# Side-chain substitutions in a minibinder against a Paenibacillus DUF4280 protein

The target is a DUF4280 domain-containing protein from Paenibacillus.

Target sequence: MLPILLRALVLGVLGEEYSYVVRGATLQCSQGTDPGVLNAMYSHGIYIKDKPVLNVADAIPGAHISKEYAFGLCERKYGLPCKPEIAFGTKWTQGKENVLIEGEHALLSKSTLICSCPGGGGIISILDDGQDS

Starting binder sequence: GDDDDVIELPRYSRPGVTATIEDAGRVTDSTPDLTLRFESRGEPPEPRFPISPRYEAEVTRTFDPATRTWTTTVNIRRRPPQ

Modelled complex:
Amino acid sequence: MLPILLRALVLGVLGEEYSYVVRGATLQCSQGTDPGVLNAMYSHGIYIKDKPVLNVADAIPGAHISKEYAFGLCERKYGLPCKPEIAFGTKWTQGKENVLIEGEHALLSKSTLICSCPGGGGIISILDDGQDS
Amino acid sequence: GDDDDVIELPRYSRPGVTATIEDAGRVTDSTPDLTLRFESRGEPPEPRFPISPRYEAEVTRTFDPATRTWTTTVNIRRRPPQ
């Protein structure tokens, strides 16, 4: 039936929906017990609802992600406090491919970041983009 | 090349200029269009992007005398494939 085929074509063209991520976003680690918060001291100069939009380089412990208790306790550290170990130069993946903010891809709700914890890794993802907080 | 398919968002270091992404809550891989809104008390300079030939931009400027503010809207659209 043409309406069903047309609907399927439109959904395929639109693809999966996601959103830009701003300061104050809620983070989750696959190995953590609690959600975390994505922080930034400085703005890149682009805003959504008065909150600065972030980019894929905003992945630095102590600046964007807390150094201690970032995600509560960590299963990779046998239940000890979570201290994310993010390798130098690591960025979020799956940013907006065609939009650059200060030379880096804009951060998206689908973006992920690898934590290099002993005993394997954790995957940091975005639970809430922060736009409505 | 691959550099042809990017939009570098501008930075204004000038005080009193605010840049906002409009309609930013729902994006997809197949919808590359982007609308920026700039608000300022003085007329901002023409936005200068390193816009590739794959994109076109429509710039609209309006002045609201009641609030004494300029609004500059930049609507960036990807050109259809040749």
């Amino acid at each position: 039936m043409l309406p069903i085929l047309l609907r399927a074509l439109v959904l395929g063209v639109l693809g999966e929906e996601y959103s830009y991520v701003v300061r104050g976003a809620t983070l989750q680690c696959s190995q953590g017990t609690d959600p975390g918060v994505l922080n930034a001291m400085y703005s890149h100069g682009i805003y959504i609802k008065d909150k600065p939009v972030l980019n894929v380089a905003d992945a630095i412990p102590g600046a964007h992600i807390s150094k201690e208790y970032a995600f509560g306790l960590c299963e990779r550290k046998y239940g000890l406090p979570c201290k994310p170990e993010i390798a130098f130069g690591t960025k979020w993946t799956q940013g907006k491919e065609n939009v650059l903010i200060e030379g880096e891809h804009a951060l998206l709700s689908k973006s992920t970041l690898i934590c290099s914890c002993p005993g394997g890794g954790g995957i940091i993802s975005i639970l809430d983009d922060g736009q409505d907080s | 090349g691959d550099d042809d398919d990017v939009i570098e968002l501008p930075r204004y270091s000038r005080p009193g200029v605010t840049a906002t992404i409009e309609d930013a809550g729902r994006v997809t891989d197949s919808t590359p269009d982007l609308t920026l809104r700039f608000e300022s008390r003085g007329e901002p300079p023409e936005p200068r992007f390193p816009i590739s030939p794959r994109y076109e931009a429509e710039v609209t400027r309006t002045f609201d005398p009641a609030t004494r503010t300029w609004t500059t809207t930049v609507n960036i659209r990807r050109r259809p494939p040749q």

All structures here are computed models, and the binding outcomes drawn from them are predictions rather than measurements.

## Round 1: E8D and Y12P

The binder's E8, in strand 1, hydrogen-bonds to the backbone of target G103, while its loop residue Y12 makes no lasting contact. In summary, E8D with Y12P is a predicted improvement, and this variant becomes the template, the best design so far, on which further substitutions are made.

The shorter D8 rests against target L100, and P12 against target G45. Binder R11 gains a hydrogen bond to the backbone of target S43, although binder L9 loses contact with target I101. Proline may steady the loop, but neither substitution can be credited alone.

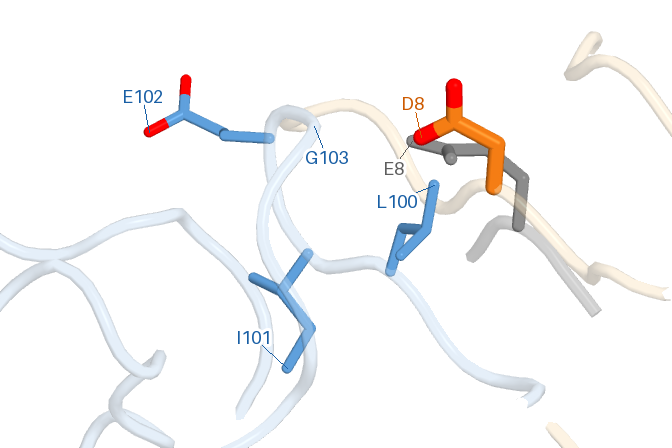
E8D beside target L100, I101, E102 and G103, with the old side chain in gray, the new one in orange and target residues in blue. The close-ups each come from a single predicted structure, whose polar contacts are dashed; only those that persist from model to model count as bonds in the text.

## Round 2: R11Y and I21V

Binder R11 hydrogen-bonds to target S43, lies against H44 and forms a salt bridge with E102. Binder I21, in strand 2, pairs its backbone with target Y47 and touches Y20, I46 and I48. Think of R11Y with I21V as a large downgrade to predicted binding.

No reliable complex emerges. Removing the charge or shortening the hydrophobic side chain could each be responsible, and the template stands.

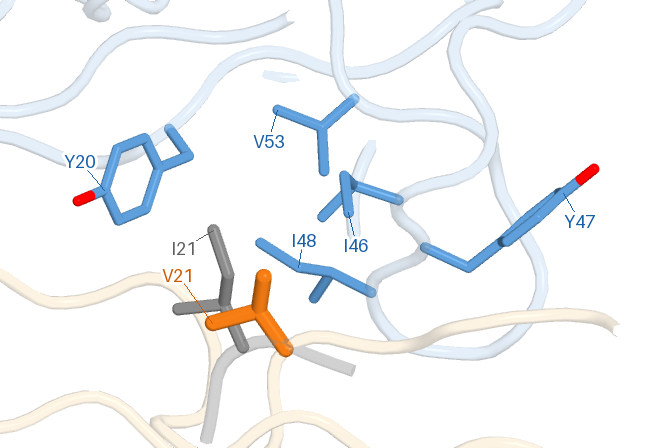
I21V among target Y20, I46, Y47, I48 and V53.

## Round 3: P10R and V74A

In the binder, P10 of strand 1 only grazes target I46, and V74 of strand 6 has no stable target contact. If the binder undergoes P10R and V74A, its complex is expected to form more readily. Both are carried forward.

R10 lies against target E102. Binder L9 regains target I101, and binder R11 touches target G45 and trades its E102 salt bridge for a backbone hydrogen bond. Binder P12 and I21 lose packing against target G45 and Y20, respectively. Replacing proline may let the strand settle beside the acidic E102, though V74A is not tested separately.

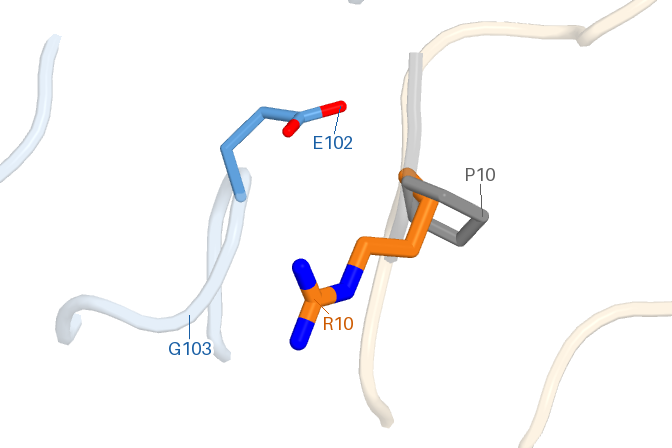
P10R beside target E102 and G103.

## Round 4: L9K

Binder L9, in strand 1, sits against target I46, V99 and I101 and pairs its backbone with L100 and E102. The binder bearing L9K is predicted to stick far worse than the template, and is set aside.

The variant cannot be placed with confidence. The likely reason is that a hydrophobic patch suited to leucine offers nothing to compensate for burying lysine's charge.

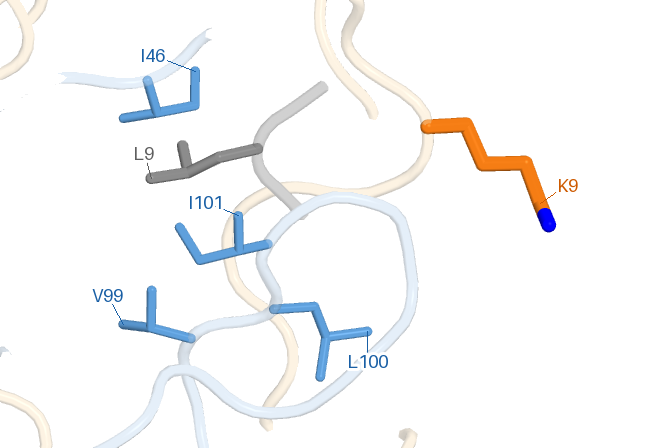
L9K overlaid on the template's pose, near target I46, V99, L100 and I101.

## Round 5: R11Y and D29E

Binder R11 now touches target H44 and G45 and hydrogen-bonds to S43 and E102. In another binder loop, D29 lies against target Y18, hydrogen-bonds to it and forms a salt bridge with K110. Introducing R11Y and D29E sharply lowers predicted binding, so neither is kept.

Neither new residue holds a contact, and binder L9 and R10 lose interactions with target I101 and E102. Glutamate preserves the charge, so reach may matter at position 29, but R11Y alone could explain the decline.

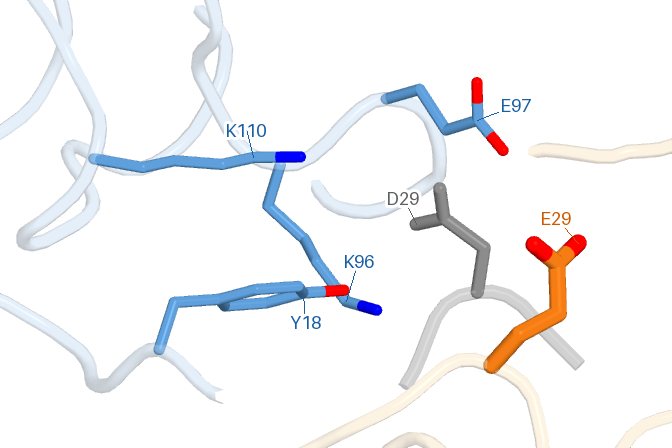
D29E near target Y18, K96, E97 and K110.

## Round 6: R11N and I21Y

R11N shortens the binder residue that meets target S43 to G45, and I21Y enlarges the one resting on target I46 and I48. The pair amounts to a severe predicted setback, leaving the template unchanged.

The model finds no dependable arrangement. Asparagine may lack the necessary reach, and tyrosine may crowd a site fitted to isoleucine.

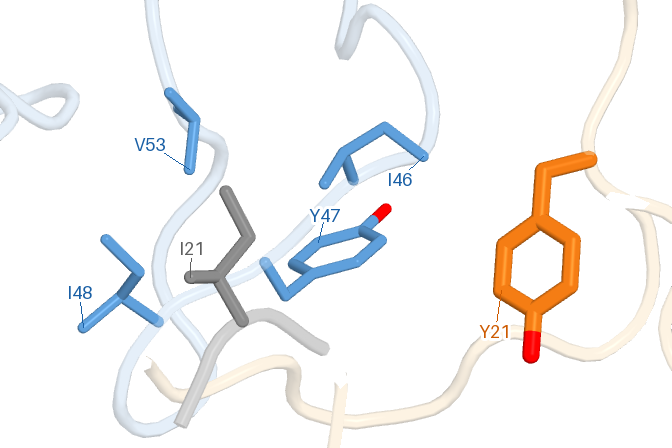
I21Y overlaid on the template's pose, near target I46, Y47, I48 and V53.

## Round 7: I7K and R11L

Binder I7, in strand 1, pairs its backbone with target N98 and L100 and touches V99, while binder R11 links the target's S43 loop to E102. Think of I7K with R11L as a major downgrade to computed binding. Both are discarded.

There is no trustworthy complex to inspect. Plausibly, lysine brings charge to a nonpolar contact while leucine removes it from a polar one.

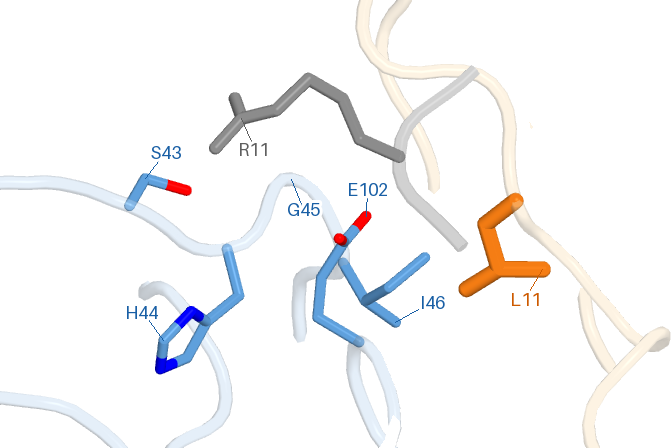
R11L overlaid on the template's pose, near target S43 to I46 and E102.

## Round 8: R10N and T31E

Binder R10 leans on target E102, whereas the binder's loop residue T31 has no persistent partner. With R10N and T31E, the complex is expected to form far less readily, and the template stays.

N10 hydrogen-bonds to the backbones of target H44 and E102 and touches I101 and E102. However, binder D8 leaves target L100, and binder L9 and R11 lose their hydrogen bonds to target E102 and S43, respectively. The new bonds may come at the neighbors' expense, although E31, which makes no contact, could also contribute.

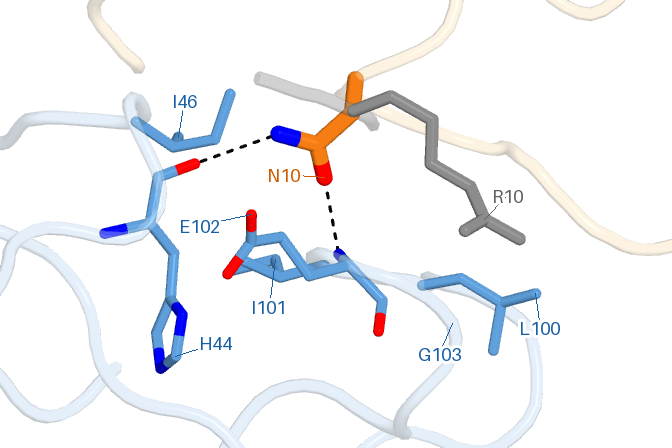
R10N near target H44, I46 and L100 to G103.

## Round 9: R11M and R26K

Both positions lie in binder loops, R11 against target S43 to G45 and E102, and R26 against target E17. The binder bearing R11M and R26K is predicted to stick worse than the template, which is retained.

K26 preserves the E17 contact. M11 shifts to target I46 and gives up arginine's hydrogen bonds, while binder L9 and R10 lose their interactions with target E102. This suggests, without proving, that position 11 is the cause.

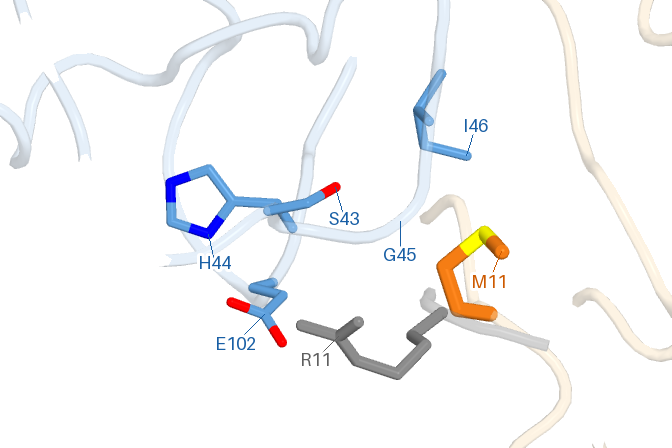
R11M near target S43 to I46 and E102.

## Round 10: R11L

Here R11L is made alone, replacing the binder arginine that hydrogen-bonds to target S43 and E102 and touches H44 and G45. Introducing it greatly lowers modelled binding, and it is dropped.

L11 merely brushes target G45, and binder L9 and R10 again lose their hold on target E102. This substitution suffices for a large loss, probably because arginine's long, polar side chain also keeps the adjoining strand in place.

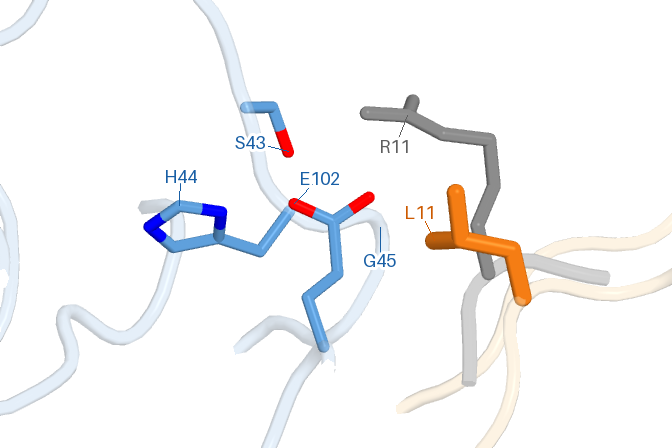
R11L beside target S43, H44, G45 and E102.

## Round 11: P12Y

P12Y restores the starting tyrosine to the binder loop, where proline now only skims target G45. The predicted result is a setback, so proline remains.

Y12 finds no stable partner. Binder I21 regains target Y20, but binder L9 and R11 lose backbone hydrogen bonds to target E102, and R11 leaves target G45. Proline's value therefore seems to lie in shaping the loop for its neighbors.

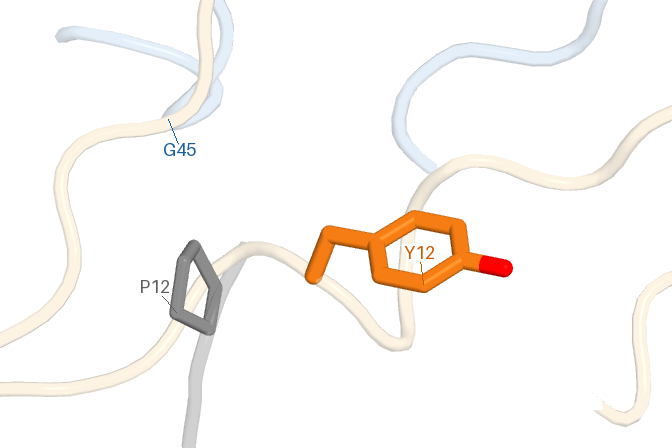
P12Y beside target G45.

## Round 12: A19D and A24F

Binder A19, in strand 2, pairs its backbone with target Y47. The binder's loop residue A24 nestles against target Y20 and I48, with backbone hydrogen bonds to Y20 and Q131. Think of A19D with A24F as a steep downgrade to predicted binding. Neither is adopted.

The binder's placement becomes uncertain. Phenylalanine may be too bulky for so close an approach, and aspartate, a poor strand former, may disturb the pairing.

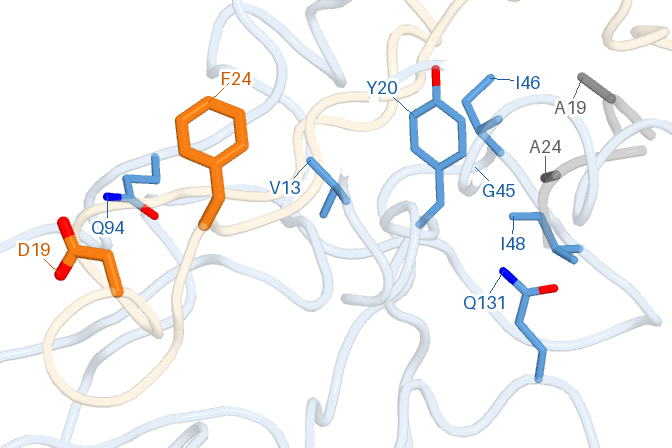
A24F and A19D overlaid on the template's pose, with target residues including Y20, G45, I46, I48 and Q131.

## Round 13: V6H and T28I

In the binder's loops, V6 touches target N98 and L100, and T28 touches target E17 and makes a backbone hydrogen bond to K96. If the binder undergoes V6H and T28I, its complex is expected to form about as readily as before. The template is not replaced.

H6 keeps valine's partners, I28 only grazes target K96, and binder D8 gains a hydrogen bond to the backbone of target G103. Both positions appear tolerant, though opposing effects could cancel.

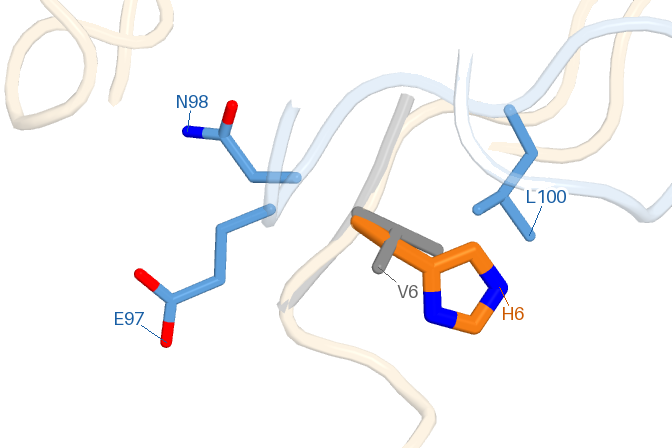
V6H beside target E97, N98 and L100.

## Round 14: T20L and S30E

Binder T20, in strand 2, lightly touches target Y47 and I48, and the binder's loop residue S30 has no regular contact. The binder bearing T20L and S30E is predicted to stick far worse than the template, and is not retained.

L20 brushes target Y47, E30 brushes target K96, and binder L9 loses contact with target V99. These modest changes do not readily explain so large a decline.

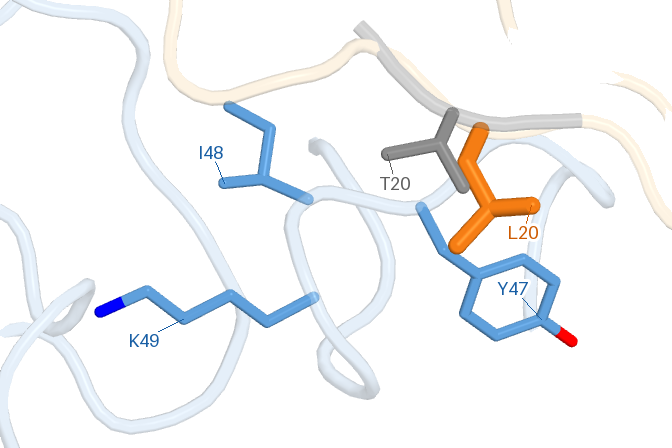
T20L beside target Y47, I48 and K49.

## Round 15: P50R

Binder P50 lies in strand 4, without sustained contact with the target. Introducing P50R raises predicted binding, and the variant becomes the template.

R50 makes no lasting contact either. Elsewhere, binder R11 and L34 gain packing against target E102 and V99, respectively, while binder V6, R11 and T28 lose interactions with target N98, G45 and K96. The contacts offer no clear explanation, but removing a strand proline may help the binder's own sheet.

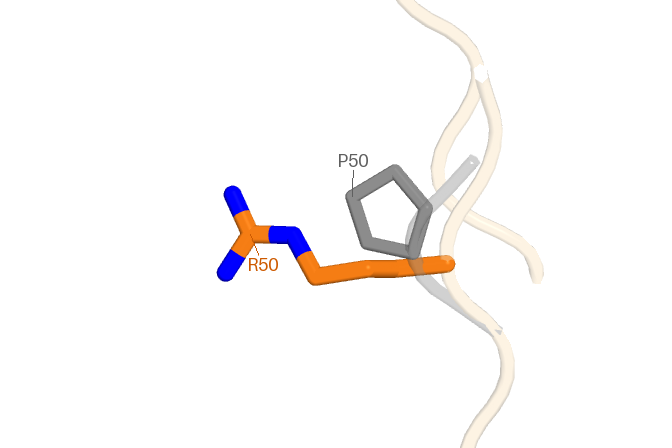
P50R, with no target residue near enough to be drawn.

## Round 16: L9G and D29I

Binder L9 covers target I46, V99 and I101, and binder D29 hydrogen-bonds to target Y18 and pairs its charge with K110. In summary, L9G with D29I is a large predicted setback, and the template holds.

No convincing complex is obtained. Glycine presumably leaves the hydrophobic patch uncovered and loosens the strand, while isoleucine cannot supply aspartate's polar side-chain interactions. Their shares of the loss are unknown.

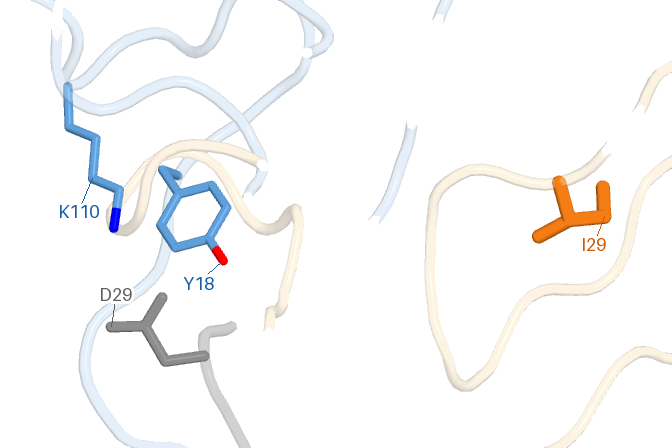
D29I overlaid on the template's pose, near target Y18 and K110.

## Round 17: I7A and Y55Q

Binder I7 touches target V99 and pairs with N98 and L100, while binder Y55, in strand 5, hydrogen-bonds to target N98. Think of I7A with Y55Q as a downgrade to expected binding. Neither is carried forward.

A7 keeps the backbone pairing but loses target V99, and Q55 has no steady partner. Binder V6 and T28 recover their interactions with target N98 and K96, while binder D29 loses packing and a hydrogen bond with target Y18. Either new side chain may simply be too short.

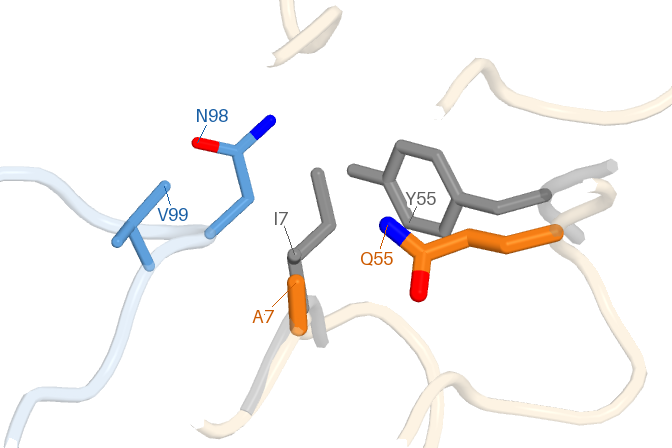
I7A and Y55Q beside target N98 and V99.

## The resulting design and the target's preferences

The best design is that of round 15, which carries E8D, P10R, Y12P, P50R and V74A. Its complex is modelled with confidence, and it is predicted to bind far better than the starting design.

Final binder sequence: GDDDDVIDLRRPSRPGVTATIEDAGRVTDSTPDLTLRFESRGEPPEPRFRISPRYEAEVTRTFDPATRTWTTTANIRRRPPQ

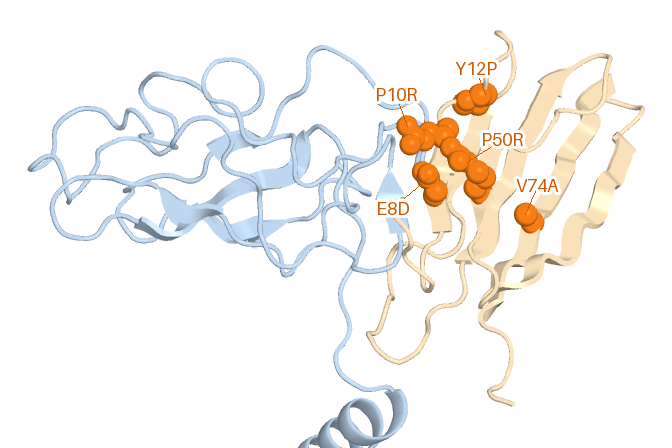
The whole final complex, with the target in pale blue, the binder in pale orange and side chains that differ from the start as orange spheres.

The predictions favor a binder that pairs its backbone with the target along several stretches: binder I7 and L9 with target N98 to E102, binder A19 and I21 with target Y47, and binder A24 and V27 with target Y20 and Y18. Single substitutions give the clearest side-chain preferences. The binder does best with a hydrophobic leucine at 9 against target I46, V99 and I101, arginine at 11 between the target's S43 loop and E102, proline at 12, and arginine rather than proline at 50.

Paired substitutions suggest, less firmly, keeping the binder's isoleucines at 7 and 21, arginine at 10, small residues at 19 and 24, tyrosine at 55, and aspartate at 29 facing target Y18 and K110. Binder positions 6 and 28 appear more permissive. The predictions disfavor charge on the hydrophobic patch, uncharged replacements for binder R11 and, more tentatively, added bulk where the two backbones meet.